A nanobody against a periplasmic heavy metal sensor

The target was a periplasmic heavy metal sensor from Pseudomonadota, or possibly one domain of it: MKRLITLATLLVSSLASAQHLHQHPAGQEQNARLPGAPYAGMQQREVKAFSAQQMEDLRSGKGMSLALPAELNGYPGPSHVLALADQLRLSETQVAKTWQLFSAMQRETIELGERLILAEAALDRLFREKGASWESVQAATTDAARIHGALRAAHLRYHLSMADVLEPAQIKEYERLRGYR

The starting binder was a 124-residue nanobody: QVQLQESGGGLVQAGGSLRLSCAASGRFFKYYAVGWFRQAPGKEREFVAAIGPIDGSTYDADSVKGRFAISRDNAKNTVYLQMNSLKPEDTAVYYCAAIINFFLGIRAEYYEYWGQGTQVTVSS

Predicted starting complex, target first:
């Protein structure tokens, strides 16, 4: 199994977001935190509704707290399970299954993340180009909400599948190691 | 959680070679993407090379392309950085970093786990 890993995998998908080329985004973030001007600087964003970090998370399939109902209620996430595989005493079969779930989750959530970025860009464009109407805003926000729901469901789906791979004792140990119990 | 330890740094003359090693704890390091970064005094940490999980693809920064080669030996839980044709500007502390991810990134903030670093000094 080979993955294509290029500078373009992350940089090309975020080329409009020059902040990701620097190790120090603090200057822009600090300016955005000035008193009385909480949105200052945000007008320069590639998609004004998303920070540079949110854009990167969407493009890399990060959880973004979307699966907390599962994670905090006894349904561990595949990436965290894999990180704790030795401490949880996972079998090689369980690790292989966990990797398969994680890989599938990443592909699905990256695809949905890209679709969400496009939907929010379309909404931003309606206002930027002064073409917004009530009808077009309703349509664009409905589309974005539908995609956001699908993204959240995708993250939650893999937490469900992960629980089927683990034994109850491993789930309890996971919760202890993560500090939930 | 994975713990990383670099080794193989040292002093070498320009034109020489070194091989850095990044050894990892645990049985499942093969599922981690691994990157090498370096930081020279007074400069920001910069990306050097990365390798995907298992036998994944590699990517080298333009500044080291053709001179450095990243590889992994999953049986030994180790990732290597072979550095050839070394130049004084390669002098830096070299860090390995890891994350569970199908894709690689070139930003240091992308990686979750870090080693302590190993010094490489290239004299002219």
């Amino acid at each position: 199994m080979k993955r294509l890993i290029t500078l373009a995998t992350l940089l090309v998908s975020s080329l409009a977001s020059a902040q990701h080329l620097h190790q120090h985004p603090a200057g822009q973030e600090q300016n955005a935190r000035l008193p009385g001007a909480p949105y200052a600087g945000m007008q320069q964003r590639e998609v004004k509704a998303f920070s540079a970090q949110q854009m990167e998370d969407l493009r890399s399939g990060k959880g973004m707290s979307l699966a907390l109902p599962a994670e905090l209620n006894g349904y561990p996430g595949p990436s965290h399970v894999l990180a704790l595989a030795d401490q949880l005493r996972l079998s090689e079969t369980q690790v292989a299954k966990t990797w398969q779930l994680f890989s599938a989750m990443q592909r699905e959530t990256i695809e949905l993340g890209e679709r969400l970025i496009l939907a929010e860009a379309a909404l931003d464009r309606l206002f930027r180009e002064k073409g917004a109407s009530w009808e077009s805003v309703q349509a664009a926000t409905t589309d974005a909400a539908r995609i956001h729901g699908a993204l959240r469901a995708a993250h939650l789906r893999y937490h469900l599948s992960m629980a089927d791979v683990l034994e109850p004792a491993q789930i309890k140990e996971y919760e202890r190691l993560r500090g939930y119990r | 959680q994975v713990q990383l330890q670099e080794s193989g740094g040292g002093l070498v003359q320009a034109g020489g070679s070194l091989r850095l090693s990044c050894a990892a704890s645990g049985r499942f390091f093969k599922y981690y993407a691994v990157g090498w970064f370096r930081q020279a005094p007074g400069k920001e940490r910069e990306f050097v090379a990365a390798i995907g999980p298992i036998d994944g693809s590699t990517y080298d920064a333009d500044s080291v392309k053709g001179r450095f080669a990243i590889s992994r030996d999953n049986a030994k839980n180790t990732v290597y950085l072979q550095m050839n044709s070394l130049k004084p500007e390669d002098t830096a502390v070299y860090y390995c970093a890891a994350i569970i991810n199908f894709f690689l990134g070139i930003r240091a903030e992308y990686y979750e786990y870090w080693g302590q670093g190993t010094q490489v000094t290239v004299s002219s």

The site was largely helical. Target L82, A83, A85, V95, W99 and F102 offered a hydrophobic surface, accompanied by the acidic E56 and D86 and the polar Q106. The nanobody approached it with R27, F28 and Y31 from CDR1, P53 and I54 from CDR2, and a stretch of CDR3 from I100 to R107. Numbering is sequential along each chain and follows no antibody scheme.

All structures and outcomes here were computed, so even the plausible effects on binding remain unmeasured predictions. Each trial was built on and compared with the template, meaning the best design up to that point. Substitutions always refer to the binder.

Trial 1. N101S shortened a CDR3 asparagine that hydrogen-bonded to target Q106. By the model, the variant was far more likely to bind, and it became the template. Serine kept the bond to Q106, and the pose shifted. The contacts alone did not explain so large a gain, but a smaller polar side chain may have let the loop settle more comfortably while holding the same partner.

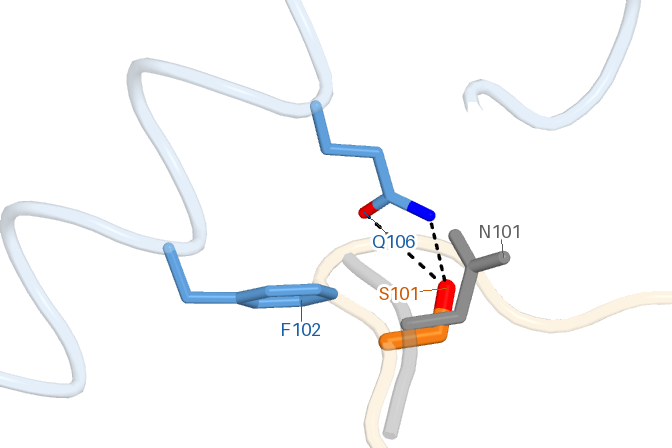
N101S beside target F102 and Q106, with the old binder laid onto the new pose and, as in all close-ups, the old side chain gray, the new one orange and target residues blue. Only one of the repeated predictions is pictured each time, with dashes for its possible hydrogen bonds; the text counts only contacts that most of the models share.

Trial 2. I100V removed a methyl group from the CDR3 residue that lay against target L82, A83 and F102. The model judged this design less likely to bind, and isoleucine stayed. Valine reached the same residues from a shifted pose. It probably filled this hydrophobic patch less completely, a reminder that side chains can share the same neighbors without packing equally well.

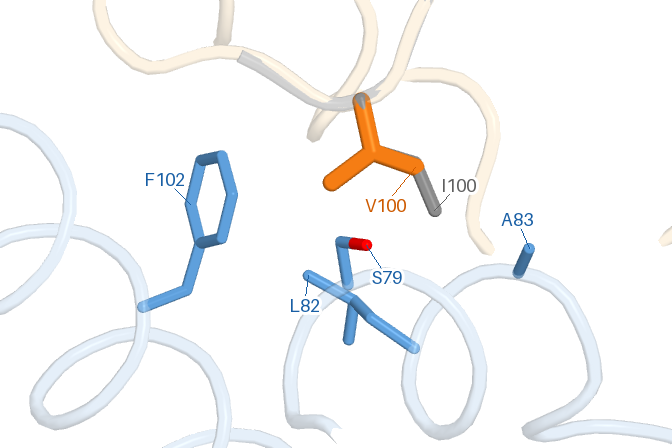
I100V among target S79, L82, A83 and F102, with the old binder laid onto the new pose.

Trial 3. Y31N put a small amide in place of the CDR1 tyrosine, which in the template rested on target L82, V95 and W99. Predicted binding became far less likely, and the substitution was dropped. The pose moved, and asparagine touched only W99. A short polar group was presumably a poor replacement for a broad ring that could cover both aliphatic side chains and the tryptophan.

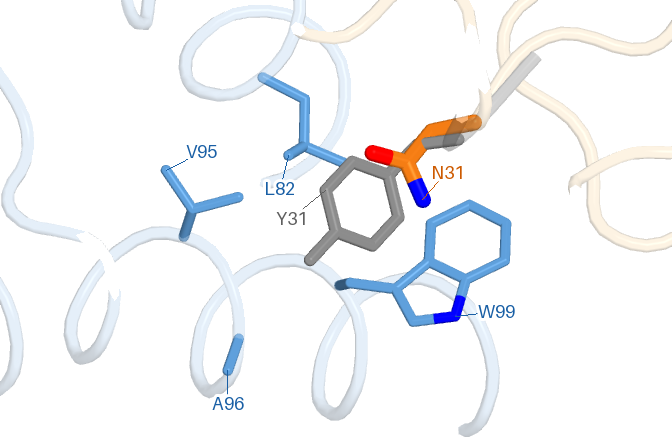
Y31N with target L82, V95, A96 and W99.

Trial 4. I99Y introduced an aromatic ring near the start of CDR3, where isoleucine only grazed target K62. The result was less likely to bind, by the model, so the template stood. Tyrosine found no lasting partner on the target, although in the shifted pose binder F103 picked up target R3. With so little direct contact at stake, the cost may have come from fitting a bulky ring into the base of the loop.

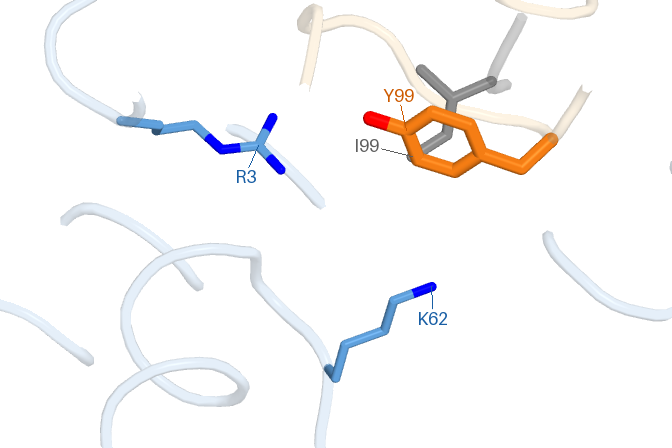
I99Y with target R3 and K62.

Trial 5. F103L exchanged a CDR3 ring that lay on target Q106, R107 and I110 for a branched aliphatic side chain. This made the design more likely to bind in the model, and it was carried forward along with S101. As the pose adjusted, leucine kept target I110 and met R3, I5 and S60, while binder F102 came to rest on target R107. The gain may have owed more to removing the rigid ring and letting the loop reseat than to any particular leucine contact.

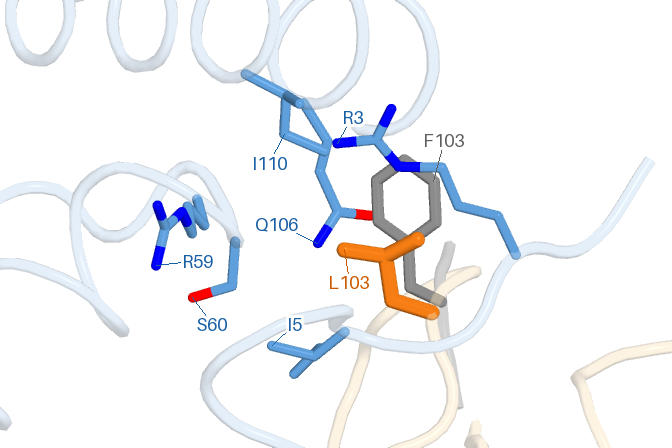
F103L with target R3, I5, R59, S60, Q106 and I110, the old binder laid onto the new pose.

Trial 6. I99Q, S101Y, R107Q and Y110W changed CDR3 together. In the template, binder I99 brushed target K62, S101 hydrogen-bonded to target Q106, R107 formed a salt bridge with target E56, and Y110 leaned on target I5. The combination was predicted to be far less likely to bind and was discarded. The model could not place this binder with confidence, so there were no reliable new contacts to read. Crowding at position 101 and loss of the charge at 107 were both reasonable suspects, but no single substitution could be blamed.

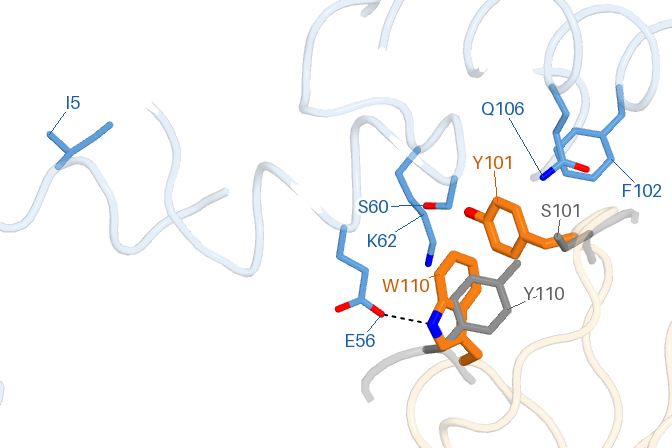
Y110W and S101Y with target I5, E56, S60, K62, F102 and Q106.

Trial 7. L103V trimmed the leucine that touched target R3, I5, S60 and I110. By the model, the design was about as likely to bind as before, and leucine was retained. The pose shifted, and valine kept only S60. That the other contacts could go at no clear cost suggested that they contributed little, and that either aliphatic residue suited this position.

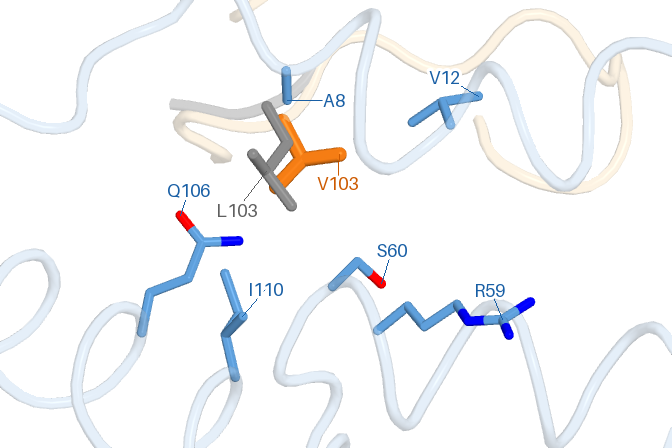
L103V with target A8, V12, R59, S60, Q106 and I110, the old binder laid onto the new pose.

Trial 8. K30R swapped one basic residue for another at a CDR1 position with no consistent contact to the target. The predicted likelihood of binding hardly moved, and the template kept its lysine. Arginine did form a salt bridge with target E92, in a shifted pose. An ion pair at the rim of an interface often repays little more than the cost of displacing water and ordering a flexible side chain, which may have been the case here.

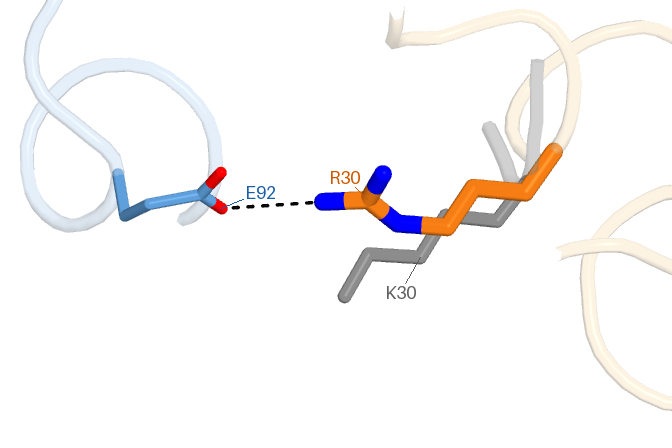
K30R with target E92.

Trial 9. Y32H altered a CDR1 tyrosine that lightly touched target L82 and A83. The model rated the variant far less likely to bind, and it went no further. Histidine made no stable contact, and changes appeared elsewhere as the pose moved. Binder Q1 traded its hydrogen bond to target Q87 for a backbone bond with target A83, binder L103 left target S60 and I110, and binder Y110 moved onto S60. The tyrosine's own slight contact hardly accounted for the penalty, so its ring may have helped support the neighboring loops.

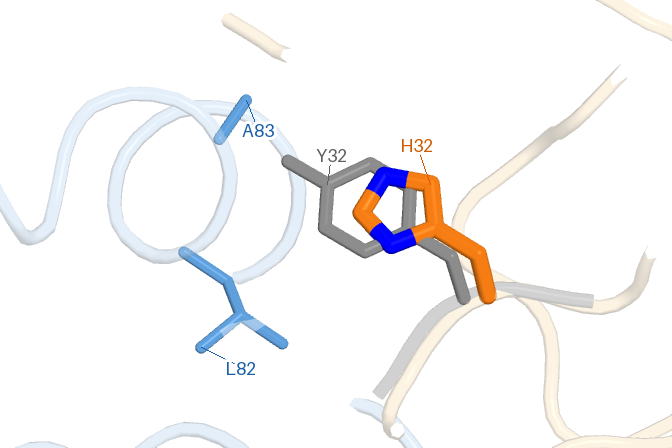
Y32H with target L82 and A83.

Trial 10. F28Y in CDR1 was combined with I99V, F102A and Y110R in CDR3. Beforehand, binder F28 sat on target A85, D86 and V95, I99 skimmed target K62, and Y110 touched target I5. Binder F102 lay across target S103, Q106, R107 and I110, with its backbone hydrogen-bonded to Q106. Together the substitutions made the design more likely to bind, by the model, and all four entered the template. Y28 and V99 kept their predecessors' contacts, while A102 held the backbone bond and now touched target W99. Binder R110 packed against target E56 and S60, formed a salt bridge with E56 and made a backbone hydrogen bond to target K62. The shifted pose also brought binder E109 onto target Q53 and binder R27 against target D86, while the Q1 bond to target Q87, the R27 salt bridge to target E92 and the L103 contact with target S60 were lost. A second arginine beside the acidic E56 was an attractive explanation, but its contribution could not be separated from the rest.

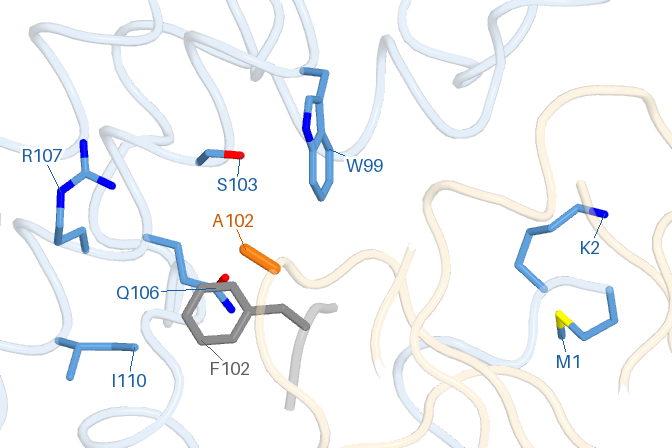
F102A with target M1, K2, W99, S103, Q106, R107 and I110.

Trial 11. Y28H, I54Y, R110A and Y111R spanned all three loops. Binder Y28 had covered target A85, D86 and V95, I54 had rested on target W99, and R110 had engaged target E56, S60 and K62, whereas Y111 had no regular partner. Binding was far less likely in the prediction, and the template was left alone. The nanobody adopted a different pose altogether. Y54 lay on target R107, I110 and E111, hydrogen-bonding to the last, A110 touched target Q100, and neither H28 nor R111 held a contact. Changing several anchors at once probably undid the earlier arrangement, though the individual effects were unresolved.

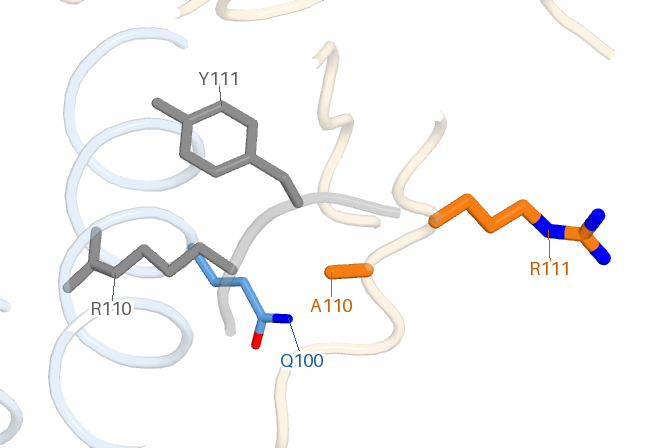
R110A and Y111R with target Q100, the old binder laid onto the new pose.

Trial 12. E109S shortened a CDR3 glutamate that lay against target Q53 and E56 and made a backbone hydrogen bond to Q53. The model found the variant neither more nor less likely to bind, and it was not adopted. Serine made only glancing contact with those residues. Either the glutamate's contacts were worth little, or their loss was offset by removing a negative charge next to target E56.

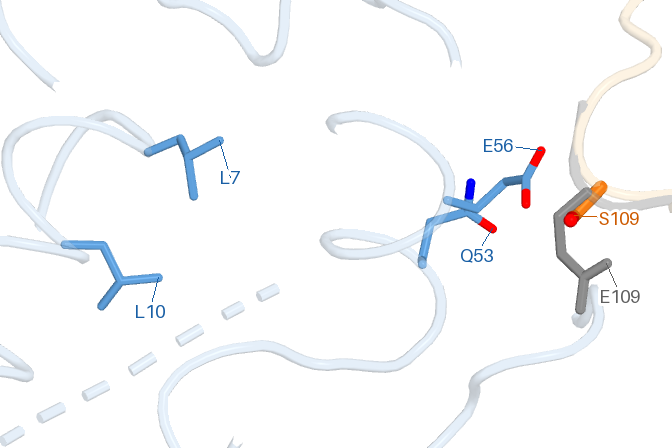
E109S with target L7, L10, Q53 and E56.

Trial 13. Y113M replaced the tyrosine at the end of CDR3, which just reached target A83. The modelled chance of binding was essentially unchanged, so tyrosine remained. Methionine had no persistent contact, while neighboring binder E112 gained a salt bridge to target K62. This position appeared peripheral, although a small loss and a small gain could have cancelled.

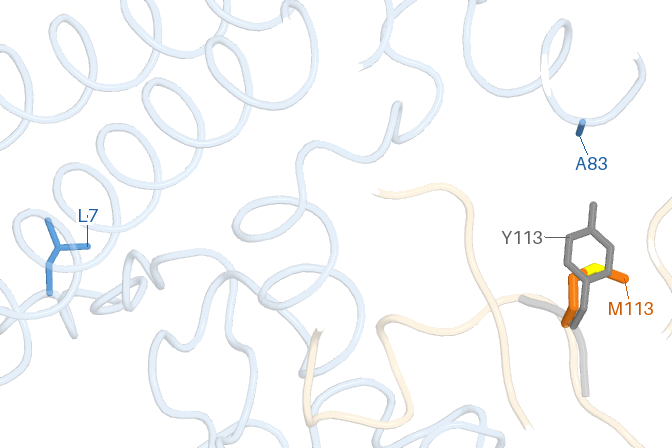
Y113M with target L7 and A83.

Trial 14. Y31F removed the hydroxyl from the CDR1 ring that sat on target L82, V95 and W99. Phenylalanine left the design about equally likely to bind, by the model, and the template was kept. Despite a shift in pose, the ring retained all of those partners. Set beside the asparagine of trial 3, this argued that the hydrophobic ring mattered and the hydroxyl was dispensable.

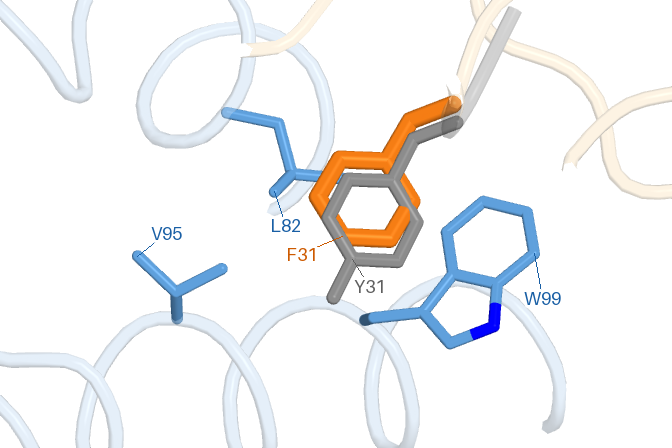
Y31F with target L82, V95 and W99.

Trial 15. A102M lengthened the CDR3 alanine that touched target W99 and hydrogen-bonded through its backbone to target Q106. There was no clear difference in how likely the model thought it was to bind, and alanine stayed. Methionine preserved both interactions and added packing on target S103, Q106 and R107. Since the extra surface brought no evident benefit, the useful feature here may have been the backbone bond, which phenylalanine, alanine and methionine all made.

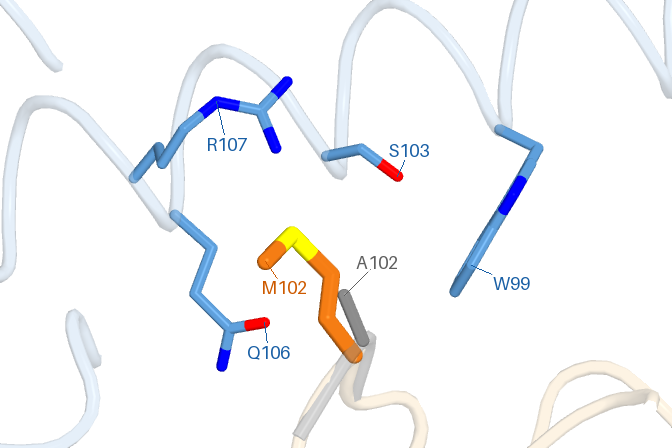
A102M with target W99, S103, Q106 and R107.

The best design overall came from trial 10 and differed from the start by F28Y, I99V, N101S, F102A, F103L and Y110R. By the model, it was far more likely to bind than the starting nanobody, and its interface was predicted with confidence.

Its sequence was: QVQLQESGGGLVQAGGSLRLSCAASGRYFKYYAVGWFRQAPGKEREFVAAIGPIDGSTYDADSVKGRFAISRDNAKNTVYLQMNSLKPEDTAVYYCAAVISALLGIRAERYEYWGQGTQVTVSS

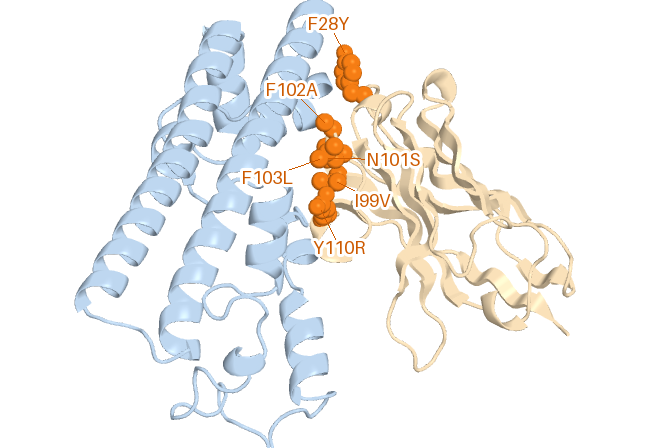
The whole final complex, with the target pale blue, the binder pale orange and the side chains that differ from the start as orange spheres.

Taken together, the predictions favored a binder that covered the target's hydrophobic surface well. That meant an aromatic ring at binder position 31, either tyrosine or phenylalanine, over target L82, V95 and W99, and isoleucine rather than valine at 100 against target L82, A83 and F102. A ring at 28 and the P53 and I54 pair completed this cover, though they were never tested singly. Beside target Q106, the model preferred a small hydrogen-bonding serine at 101, accepted alanine or methionine at 102, and favored an aliphatic residue over phenylalanine at 103. Arginines met the target's acids, binder R27 at D86 and binder R107 and R110 at E56, although their separate worth was not established.

The changes to avoid, by the model, were a small polar residue at 31, histidine for tyrosine at 32, a shorter side chain at 100 and a bulky ring at 99. Substitutions at 30, 109 and 113 made little predicted difference, and added contacts did not reliably help. What the predictions favored was close hydrophobic packing, compact CDR3 residues near target Q106 and, more tentatively, positive charge facing the target's acidic edges.